Q: The target is a cupin type-2 domain-containing protein: MTTLTQLEWRTMADDHRYLIRDMALGDTTISETVLHPDQSTKGHAHPWPEVYLCNAGEGTLYLDHDGGHPLVAGARYVIPGGVHHRVSTVKGVTFTCVFEGPRR

The starting minibinder is: GEEEEEEKEEKILEALKKAYTPEELEEKIETKKEFIEALEEMLRNPKNVSTLMSEEEYKEILKIAIKILKRKLKRAEKVLEEKLEEEEEQ

Predicted complex (target, then binder):
Amino acid sequence: MTTLTQLEWRTMADDHRYLIRDMALGDTTISETVLHPDQSTKGHAHPWPEVYLCNAGEGTLYLDHDGGHPLVAGARYVIPGGVHHRVSTVKGVTFTCVFEGPRR
Amino acid sequence: GEEEEEEKEEKILEALKKAYTPEELEEKIETKKEFIEALEEMLRNPKNVSTLMSEEEYKEILKIAIKILKRKLKRAEKVLEEKLEEEEEQ
Repeated sequence: MTTLTQLEWRTMADDHRYLIRDMALGDTTISETVLHPDQSTKGHAHPWPEVYLCNAGEGTLYLDHDGGHPLVAGARYVIPGGVHHRVSTVKGVTFTCVFEGPRR
Repeated sequence: GEEEEEEKEEKILEALKKAYTPEELEEKIETKKEFIEALEEMLRNPKNVSTLMSEEEYKEILKIAIKILKRKLKRAEKVLEEKLEEEEEQ
């Protein structure tokens, strides 16, 4: 037995904006984000779909030209590939994502 | 709709066929099976290793990831089968 796959969290960012930890599953990623108060993620678009699950706190998920969507505990969204998305918060929000592709 | 989804699926399969050799696909298939097995074991014996998620949220995320990996596994298996059949015809 020369290989045993172990799934581990890896810290991708830990700064004034957020704490991001990823679990890499090859071409699929599970990611946890703590977005700190008064912060916003960068706007990004990915060719792959992304699932959002809000764990705690509250924020707003902005999609392309749509208005904001509430990101509150239990909220779930599927973002199609190619759609720009950004999260902002006043009091802080914690959310989990699943990407069907690599981190960009 | 469903026709748009089928068109996206075909594009994905064609991209996979162009991107990888049979040997590369075999490695990706085996790796995905290993990830799926690991995630299924975590689901059977859940321990929230993340301080950010409840156990219930963790299980939900694991199920989502397993579903995605299984879908990608079937794609890779389909493309591998097609590429091997094409090689046999030559």

A: All structures and effects here come from computational predictions assessed at the interface, not from measurements.

Q: In the binder, Thr31 has no steady contact, Glu34 grazes target Thr5, and Ile61 rests on target Ile30, Leu53, Thr96 and Val98. What would you anticipate from p.Thr31Glu + p.Glu34Asn + p.Ile61Thr?

A: A predicted improvement, making this the baseline. Glu31 brushes target Gly26, Asn34 meets target Thr2, and Thr61 keeps target Ile30 and Thr96. Loop contacts also shift, so no single mutation earns the credit.

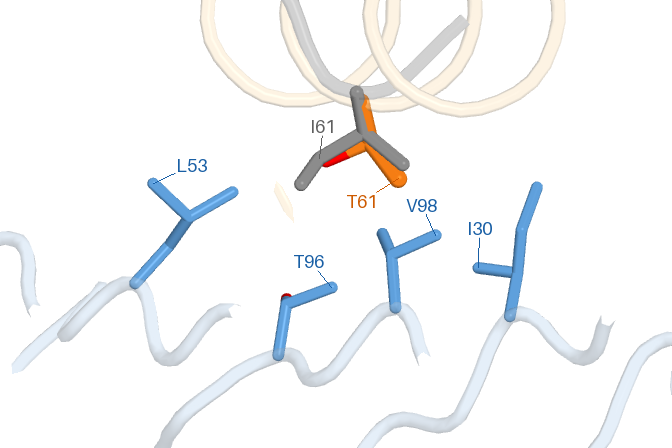
Binder p.Ile61Thr, old side chain gray and new orange, with target Ile30, Leu53, Thr96 and Val98 in blue. Only one of the repeated predictions is pictured each time, with dashes for its possible hydrogen bonds; the text goes by what most predictions agree on, which may be fewer bonds.

Q: Binder Lys32, in helix 2, salt-bridges target Asp27; Thr61, in helix 3, touches target Ile30 and Thr96. Will p.Lys32Tyr + p.Thr61Val engage the target more strongly?

A: Yes, more strongly in the prediction, and this candidate becomes the baseline. Tyr32 lies against target Asp27 and hydrogen-bonds it, while binder Lys28 takes over the salt bridge. Val61 adds target Leu53. Either gain could help.

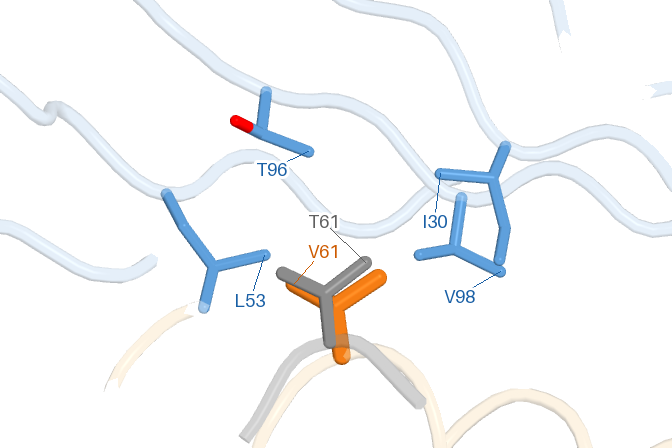
Binder p.Thr61Val beside target Ile30, Leu53 and Thr96.

Q: Binder Glu5 has no steady contact, while loop residue Ser50 touches target Trp9 and hydrogen-bonds target Glu32. Does p.Glu5Lys + p.Ser50Asp sacrifice binding strength?

A: No, predicted strength is preserved, and the baseline stays. Lys5 remains uninvolved. Asp50 forms a salt bridge with target Arg21 and a backbone hydrogen bond with target Trp9, without evident benefit.

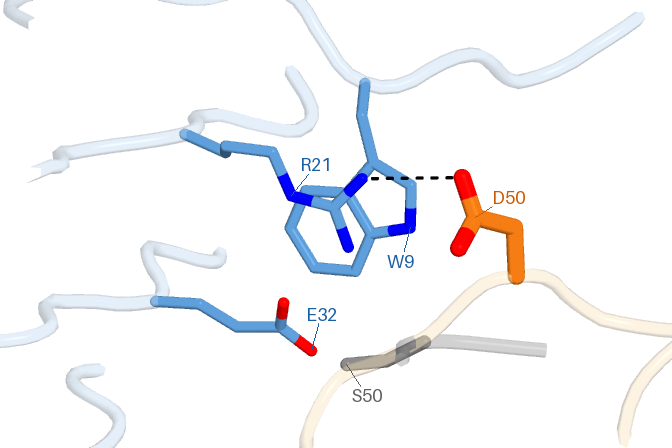
Binder p.Ser50Asp near target Trp9, Arg21 and Glu32.

Q: Binder Asn34 and Thr51 graze target Thr5 and Arg21, respectively; Met53 contacts target Trp9, Glu32 and Thr96. Tell me if p.Asn34Gln + p.Thr51Trp + p.Met53Asp compromises binding.

A: Yes, predicted binding is badly compromised. Gln34 hydrogen-bonds target Thr5 and Trp51 covers target Leu19, Arg21, Glu32 and Val34, but Asp53 loses steady contact. A carboxylate may be unwelcome so near target Glu32.

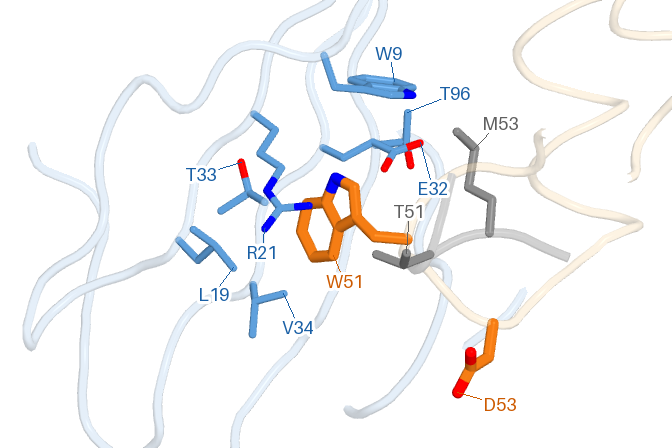
Binder p.Thr51Trp + p.Met53Asp with target Trp9, Arg21, Glu32 and Thr96.

Q: Binder Phe35 covers target Thr5, Leu7, Leu25 and Gly26; Glu85 has no steady partner. What does p.Phe35Leu + p.Glu85Ala do to binding?

A: Nothing notable is predicted, so the baseline stands. Ala85 stays uninvolved, and Leu35 retains target Thr5 and Leu25, suggesting that a smaller hydrophobic side chain suffices.

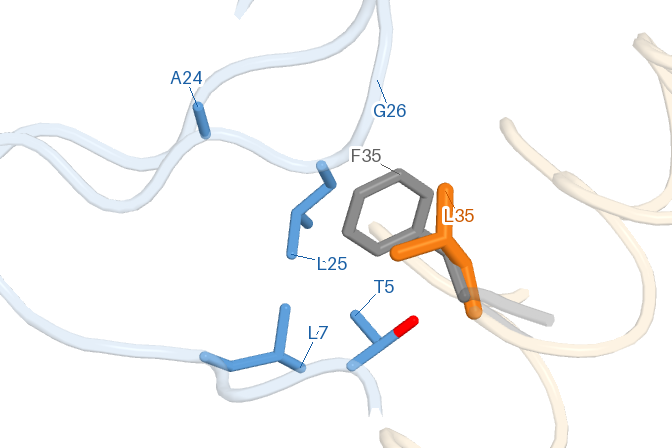
Binder p.Phe35Leu against target Thr5, Leu7 and Leu25.

Q: Binder Tyr32 hydrogen-bonds target Asp27, and Ile68 touches target Glu100. With p.Tyr32Lys + p.Ile68Met, would the binder hold on more firmly?

A: No, less firmly, as modelled. Lys32 salt-bridges target Asp27, and Met68 reaches target Thr28, Val98 and Phe99. However, binder Lys28 loses its salt bridge and Lys72 loses hydrogen bonds to target Asp27 and Thr28, which may explain the decline.

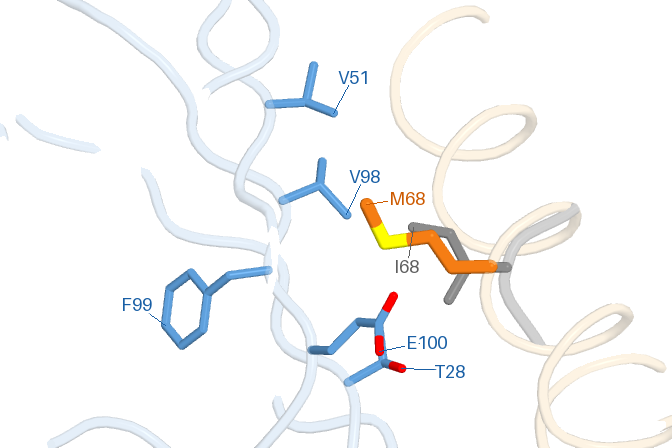
Binder p.Ile68Met among target Thr28, Val98, Phe99 and Glu100.

Q: Binder Phe35 covers the patch around target Leu25, and Met53 contacts target Trp9, Glu32 and Thr96. What would you expect from p.Phe35Leu + p.Met53Ala?

A: Essentially no predicted change, and neither is kept. Leu35 holds target Leu25, while Ala53 only skims target Glu32, Asn55 and Thr96. Methionine's bulk seems dispensable, perhaps because neighboring loop residues gain hydrogen bonds.

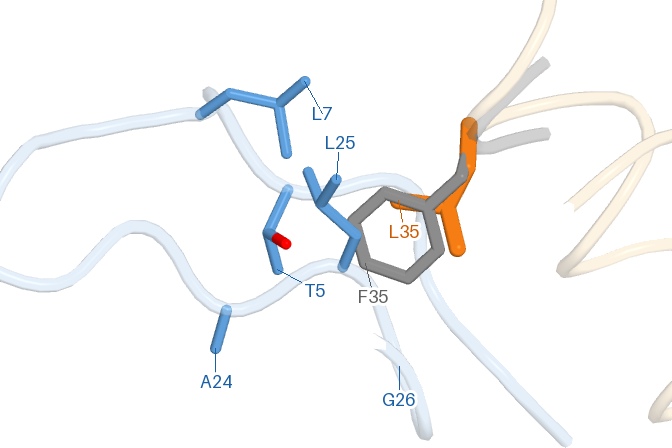
Binder p.Phe35Leu beside target Leu7, Leu25 and Gly26.

Q: Binder Asn34 grazes target Thr5, Leu52 contacts target Glu32, Val34 and Thr94, and Ala65 faces target Ile30. Will p.Asn34Gln + p.Leu52Thr + p.Ala65Glu strengthen engagement?

A: No, it is predicted to be far weaker, with no reliable placement from which to read contacts. Burying a charge against target Ile30 or losing leucine's packing could be responsible.

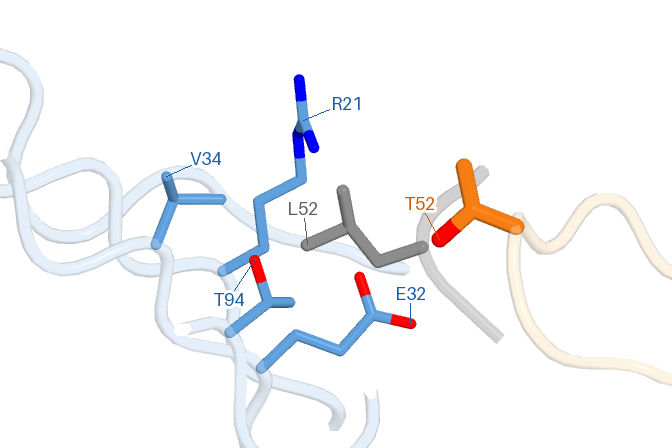
Binder p.Leu52Thr, laid onto the baseline's pose, near target Glu32, Val34 and Thr94.

Q: Binder Glu31 brushes target Gly26, Val61 contacts target Ile30, Leu53 and Thr96, and Ile64 contacts target Val51, Leu53 and Val98. Does p.Glu31Pro + p.Val61Leu + p.Ile64Met sacrifice strength?

A: Yes, much predicted strength is lost, and the binding arrangement is uncertain. Proline may disrupt helix 2, or the helix 3 replacements may fit poorly against the target's strands.

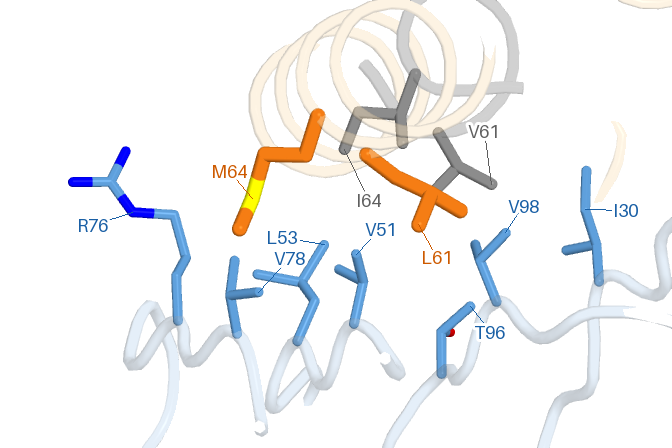
Binder p.Val61Leu + p.Ile64Met with target Ile30, Val51, Leu53 and Val98.

Q: Binder Ile29 lacks steady contact, Glu57 hydrogen-bonds target Asn55, and Val61 touches target Ile30, Leu53 and Thr96. Tell me if p.Ile29Val + p.Glu57Val + p.Val61Thr compromises binding.

A: It doesn't; predicted binding strengthens, and this becomes the baseline. Val29 stays uninvolved, Val57 rests on target Leu53 and Asn55, and Thr61 hydrogen-bonds target Thr96. Binder Ser50 gains backbone hydrogen bonds with target Trp9 and Arg21. Pairing valine with leucine and hydroxyl with hydroxyl plausibly helps, though neither is isolated.

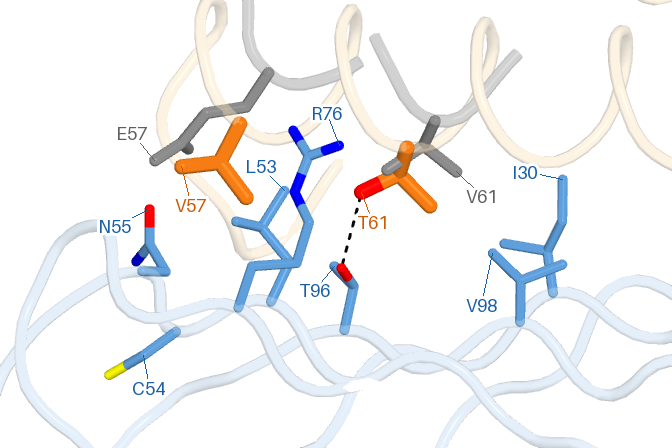
Binder p.Glu57Val + p.Val61Thr against target Leu53, Asn55 and Thr96.

Q: Binder Thr51 and Ser54 hydrogen-bond target Glu32 and Asn55, respectively, and Ala65 touches target Ile30. What does p.Thr51Leu + p.Ser54Leu + p.Ala65Leu do?

A: It greatly weakens predicted binding, leaving no trustworthy pose. Leucines cannot replace the loop's hydrogen-bonding hydroxyls, and Leu65 may crowd target Ile30; either could matter.

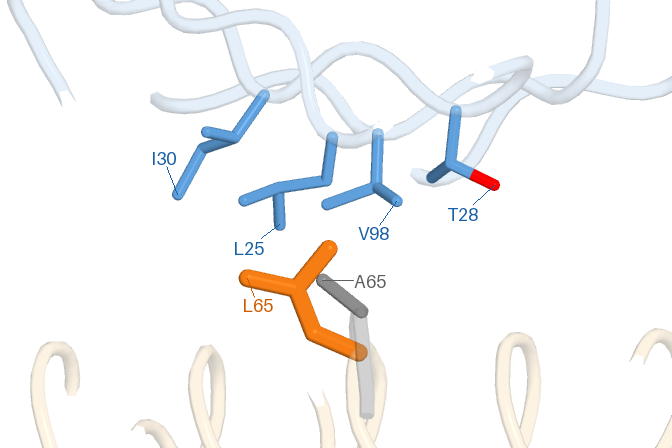
Binder p.Ala65Leu near target Leu25, Thr28 and Ile30.

Q: Binder Lys28 salt-bridges target Asp27, Glu30 lacks steady contact, and Ser50 hydrogen-bonds target Trp9 and Arg21. Would p.Lys28Arg + p.Glu30Phe + p.Ser50Trp give a firmer hold?

A: No, the modelled hold is about as firm, so the baseline remains. Arg28 keeps the bridge, Phe30 grazes target Thr2, and Trp50 preserves the backbone hydrogen bonds, which probably depend little on the side chain.

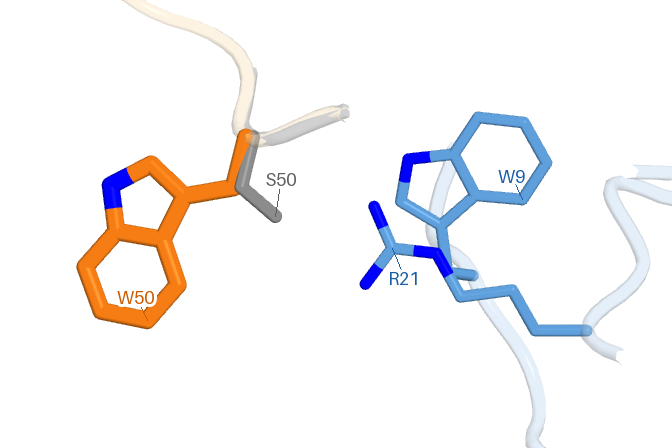
Binder p.Ser50Trp beside target Trp9 and Arg21.

Q: Binder Thr51 and Thr61 hydrogen-bond target Glu32 and Thr96, respectively. What do you anticipate from p.Thr51Ile + p.Thr61Leu?

A: A large predicted decline. Leu61 touches target Ile30, Thr96 and Val98, but Ile51 has no steady partner and binder Ser50 loses its backbone hydrogen bonds. Extra hydrophobic contact apparently cannot repay the polar losses.

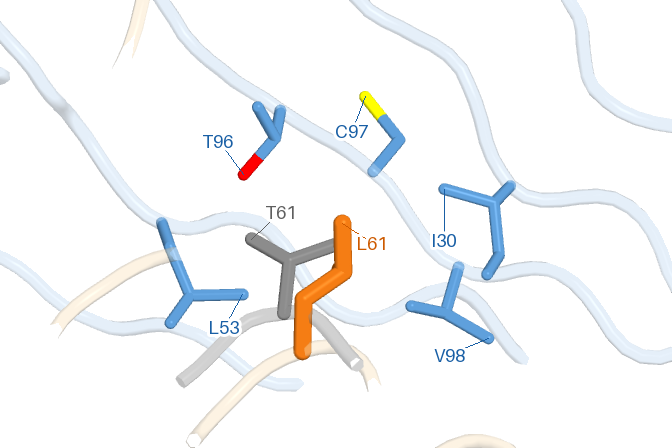
Binder p.Thr61Leu against target Ile30, Thr96 and Val98.

Q: Binder Glu4 lacks steady contact, while Leu52 nestles among target Leu19, Arg21, Glu32 and Val34. Will p.Glu4Thr + p.Leu52Phe engage the target more strongly?

A: No, about as strongly by prediction, and neither is kept. Thr4 is uninvolved. Phe52 retains target Leu19, Arg21 and Val34, plus the backbone hydrogen bond with target Glu32, suggesting room for a ring.

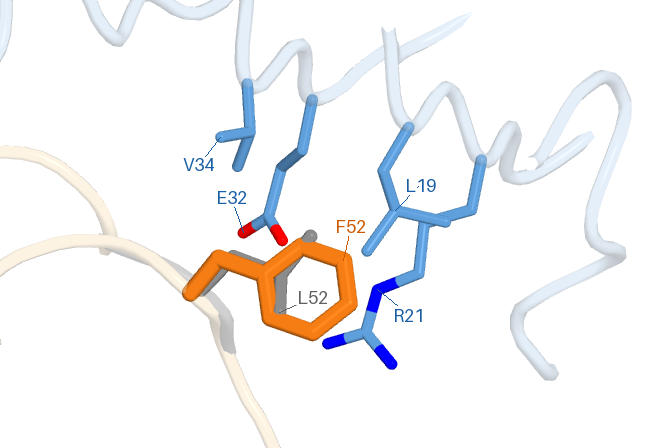
Binder p.Leu52Phe among target Leu19, Arg21, Glu32 and Val34.

Q: Binder Tyr32 hydrogen-bonds target Asp27, Lys33 lacks steady contact, and Phe35 covers target Thr5, Leu7, Leu25 and Gly26. Does p.Tyr32Lys + p.Lys33Asn + p.Phe35Tyr sacrifice strength?

A: No, computed strength is preserved; the baseline stays. Lys32 replaces binder Lys28 in bridging target Asp27, Asn33 is uninvolved, and Tyr35 covers the same patch, so the replacements seem to do similar jobs.

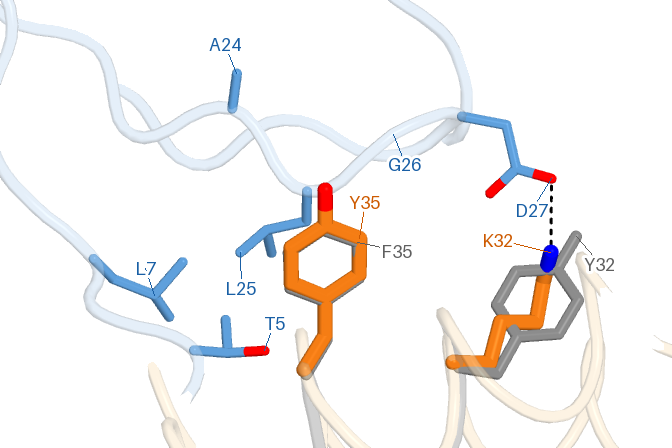
Binder p.Tyr32Lys + p.Phe35Tyr with target Leu7, Leu25 and Asp27.

Q: Binder Glu30 and Glu31 lack steady partners; Leu52 contacts target Leu19, Arg21, Glu32 and Val34. Tell me if p.Glu30Lys + p.Glu31Ile + p.Leu52Tyr compromises binding.

A: No, predicted binding is intact, with the baseline unchanged. Lys30 and Ile31 remain uninvolved, and Tyr52 makes the same contacts as phenylalanine, again suggesting an accommodating site.

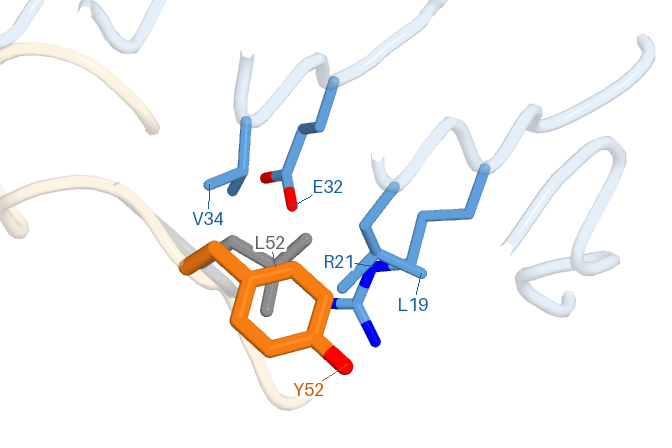
Binder p.Leu52Tyr among target Leu19, Arg21, Glu32 and Val34.

Q: Binder Met53 contacts target Glu32, Asn55 and Thr94 through Thr96, Glu60 salt-bridges target Arg76, and Lys72 bonds with target Asp27, Thr28 and Glu100. What does p.Met53Tyr + p.Glu60Trp + p.Lys72Asn do?

A: It sharply weakens predicted binding, and the binder cannot be placed reliably. Removing the charges behind those salt bridges is a plausible cause, as is crowding by the new rings.

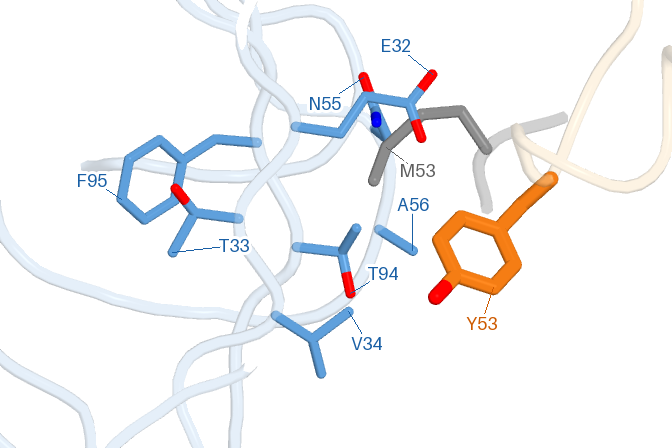
Binder p.Met53Tyr near target Glu32, Asn55, Thr94 and Phe95.

Q: Binder Tyr32 and Thr61 hydrogen-bond target Asp27 and Thr96, respectively; Val57 touches target Leu53 and Asn55. Would p.Tyr32Lys + p.Val57Glu + p.Thr61Ile hold more firmly?

A: No, far less firmly in the model. Lys32 bridges target Asp27, Glu57 keeps only target Asn55, and Ile61 touches target Ile30, Leu53 and Thr96 without hydrogen bonding. Since another candidate tolerates Lys32, the helix 3 reversions seem likelier causes.

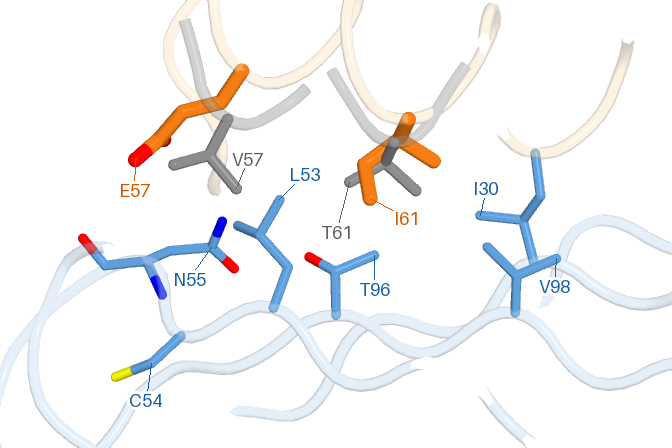
Binder p.Val57Glu + p.Thr61Ile against target Leu53, Asn55 and Thr96.

Q: Binder Leu39 contacts target Leu7 and Leu25, Tyr58 grazes target Trp9 and Glu32, and Ile68 touches target Val98 and Glu100. What would you expect from p.Leu39Phe + p.Tyr58Phe + p.Ile68Gln?

A: A steep predicted decline. Phe39 adds target Ile30 and Phe58 meets target Trp9, but polar Gln68 loses target Val98. Binder Lys28, Tyr32 and Phe35 also lose contacts, perhaps because Phe39 displaces helix 2.

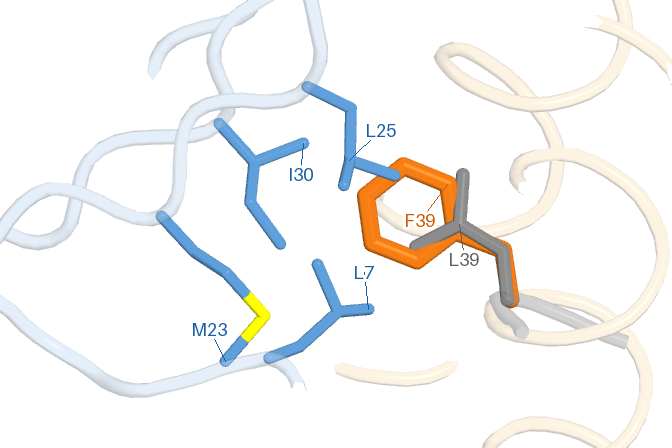
Binder p.Leu39Phe beside target Leu7, Leu25 and Ile30.

Q: Which candidate is best overall?

A: The one carrying p.Ile29Val + p.Thr31Glu + p.Lys32Tyr + p.Glu34Asn + p.Glu57Val + p.Ile61Thr, predicted to bind far better than the start, with a confidently modelled interface: GEEEEEEKEEKILEALKKAYTPEELEEKVEEYKNFIEALEEMLRNPKNVSTLMSEEVYKETLKIAIKILKRKLKRAEKVLEEKLEEEEEQ

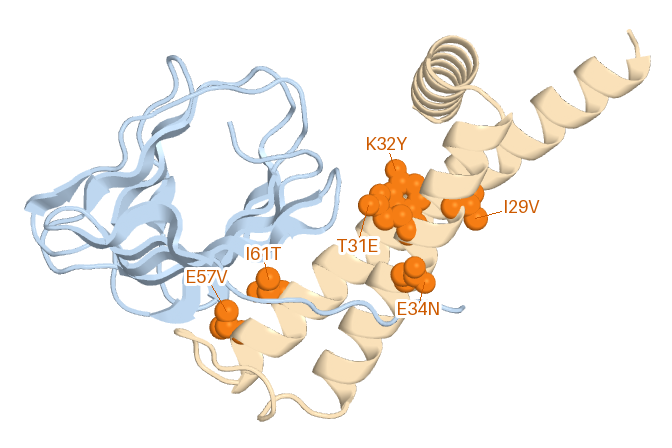
The whole final complex, target pale blue and binder pale orange, with side chains that differ from the start as orange spheres.

Q: What does this target want from a binder?

A: The predictions favor compact helix 3 side chains against the target's strands: Val57 on target Leu53, Thr61 hydrogen-bonded to target Thr96, and Ala65 on target Ile30. Hydrophobic Ile64 and Ile68 cover target Val98. In helix 2, they favor Leu39 and phenylalanine, tyrosine or leucine at 35 over target Leu25.

Around this core, they favor binder Lys28, Tyr32 and Lys72 at target Asp27, Glu60 at target Arg76, and Arg71 at target Glu100. The binder's loop does well with hydroxyls at 51 and 54 and leucine or an aromatic ring at 52, while 50 is permissive.

The warnings come from combined mutations, so they are tentative, but the predictions disfavor leucine or isoleucine at binder position 61, bulk or charge at 65, phenylalanine at 39, aspartate or tyrosine at 53, replacing Ile68, and trading the loop's hydrogen bonds for hydrophobic bulk.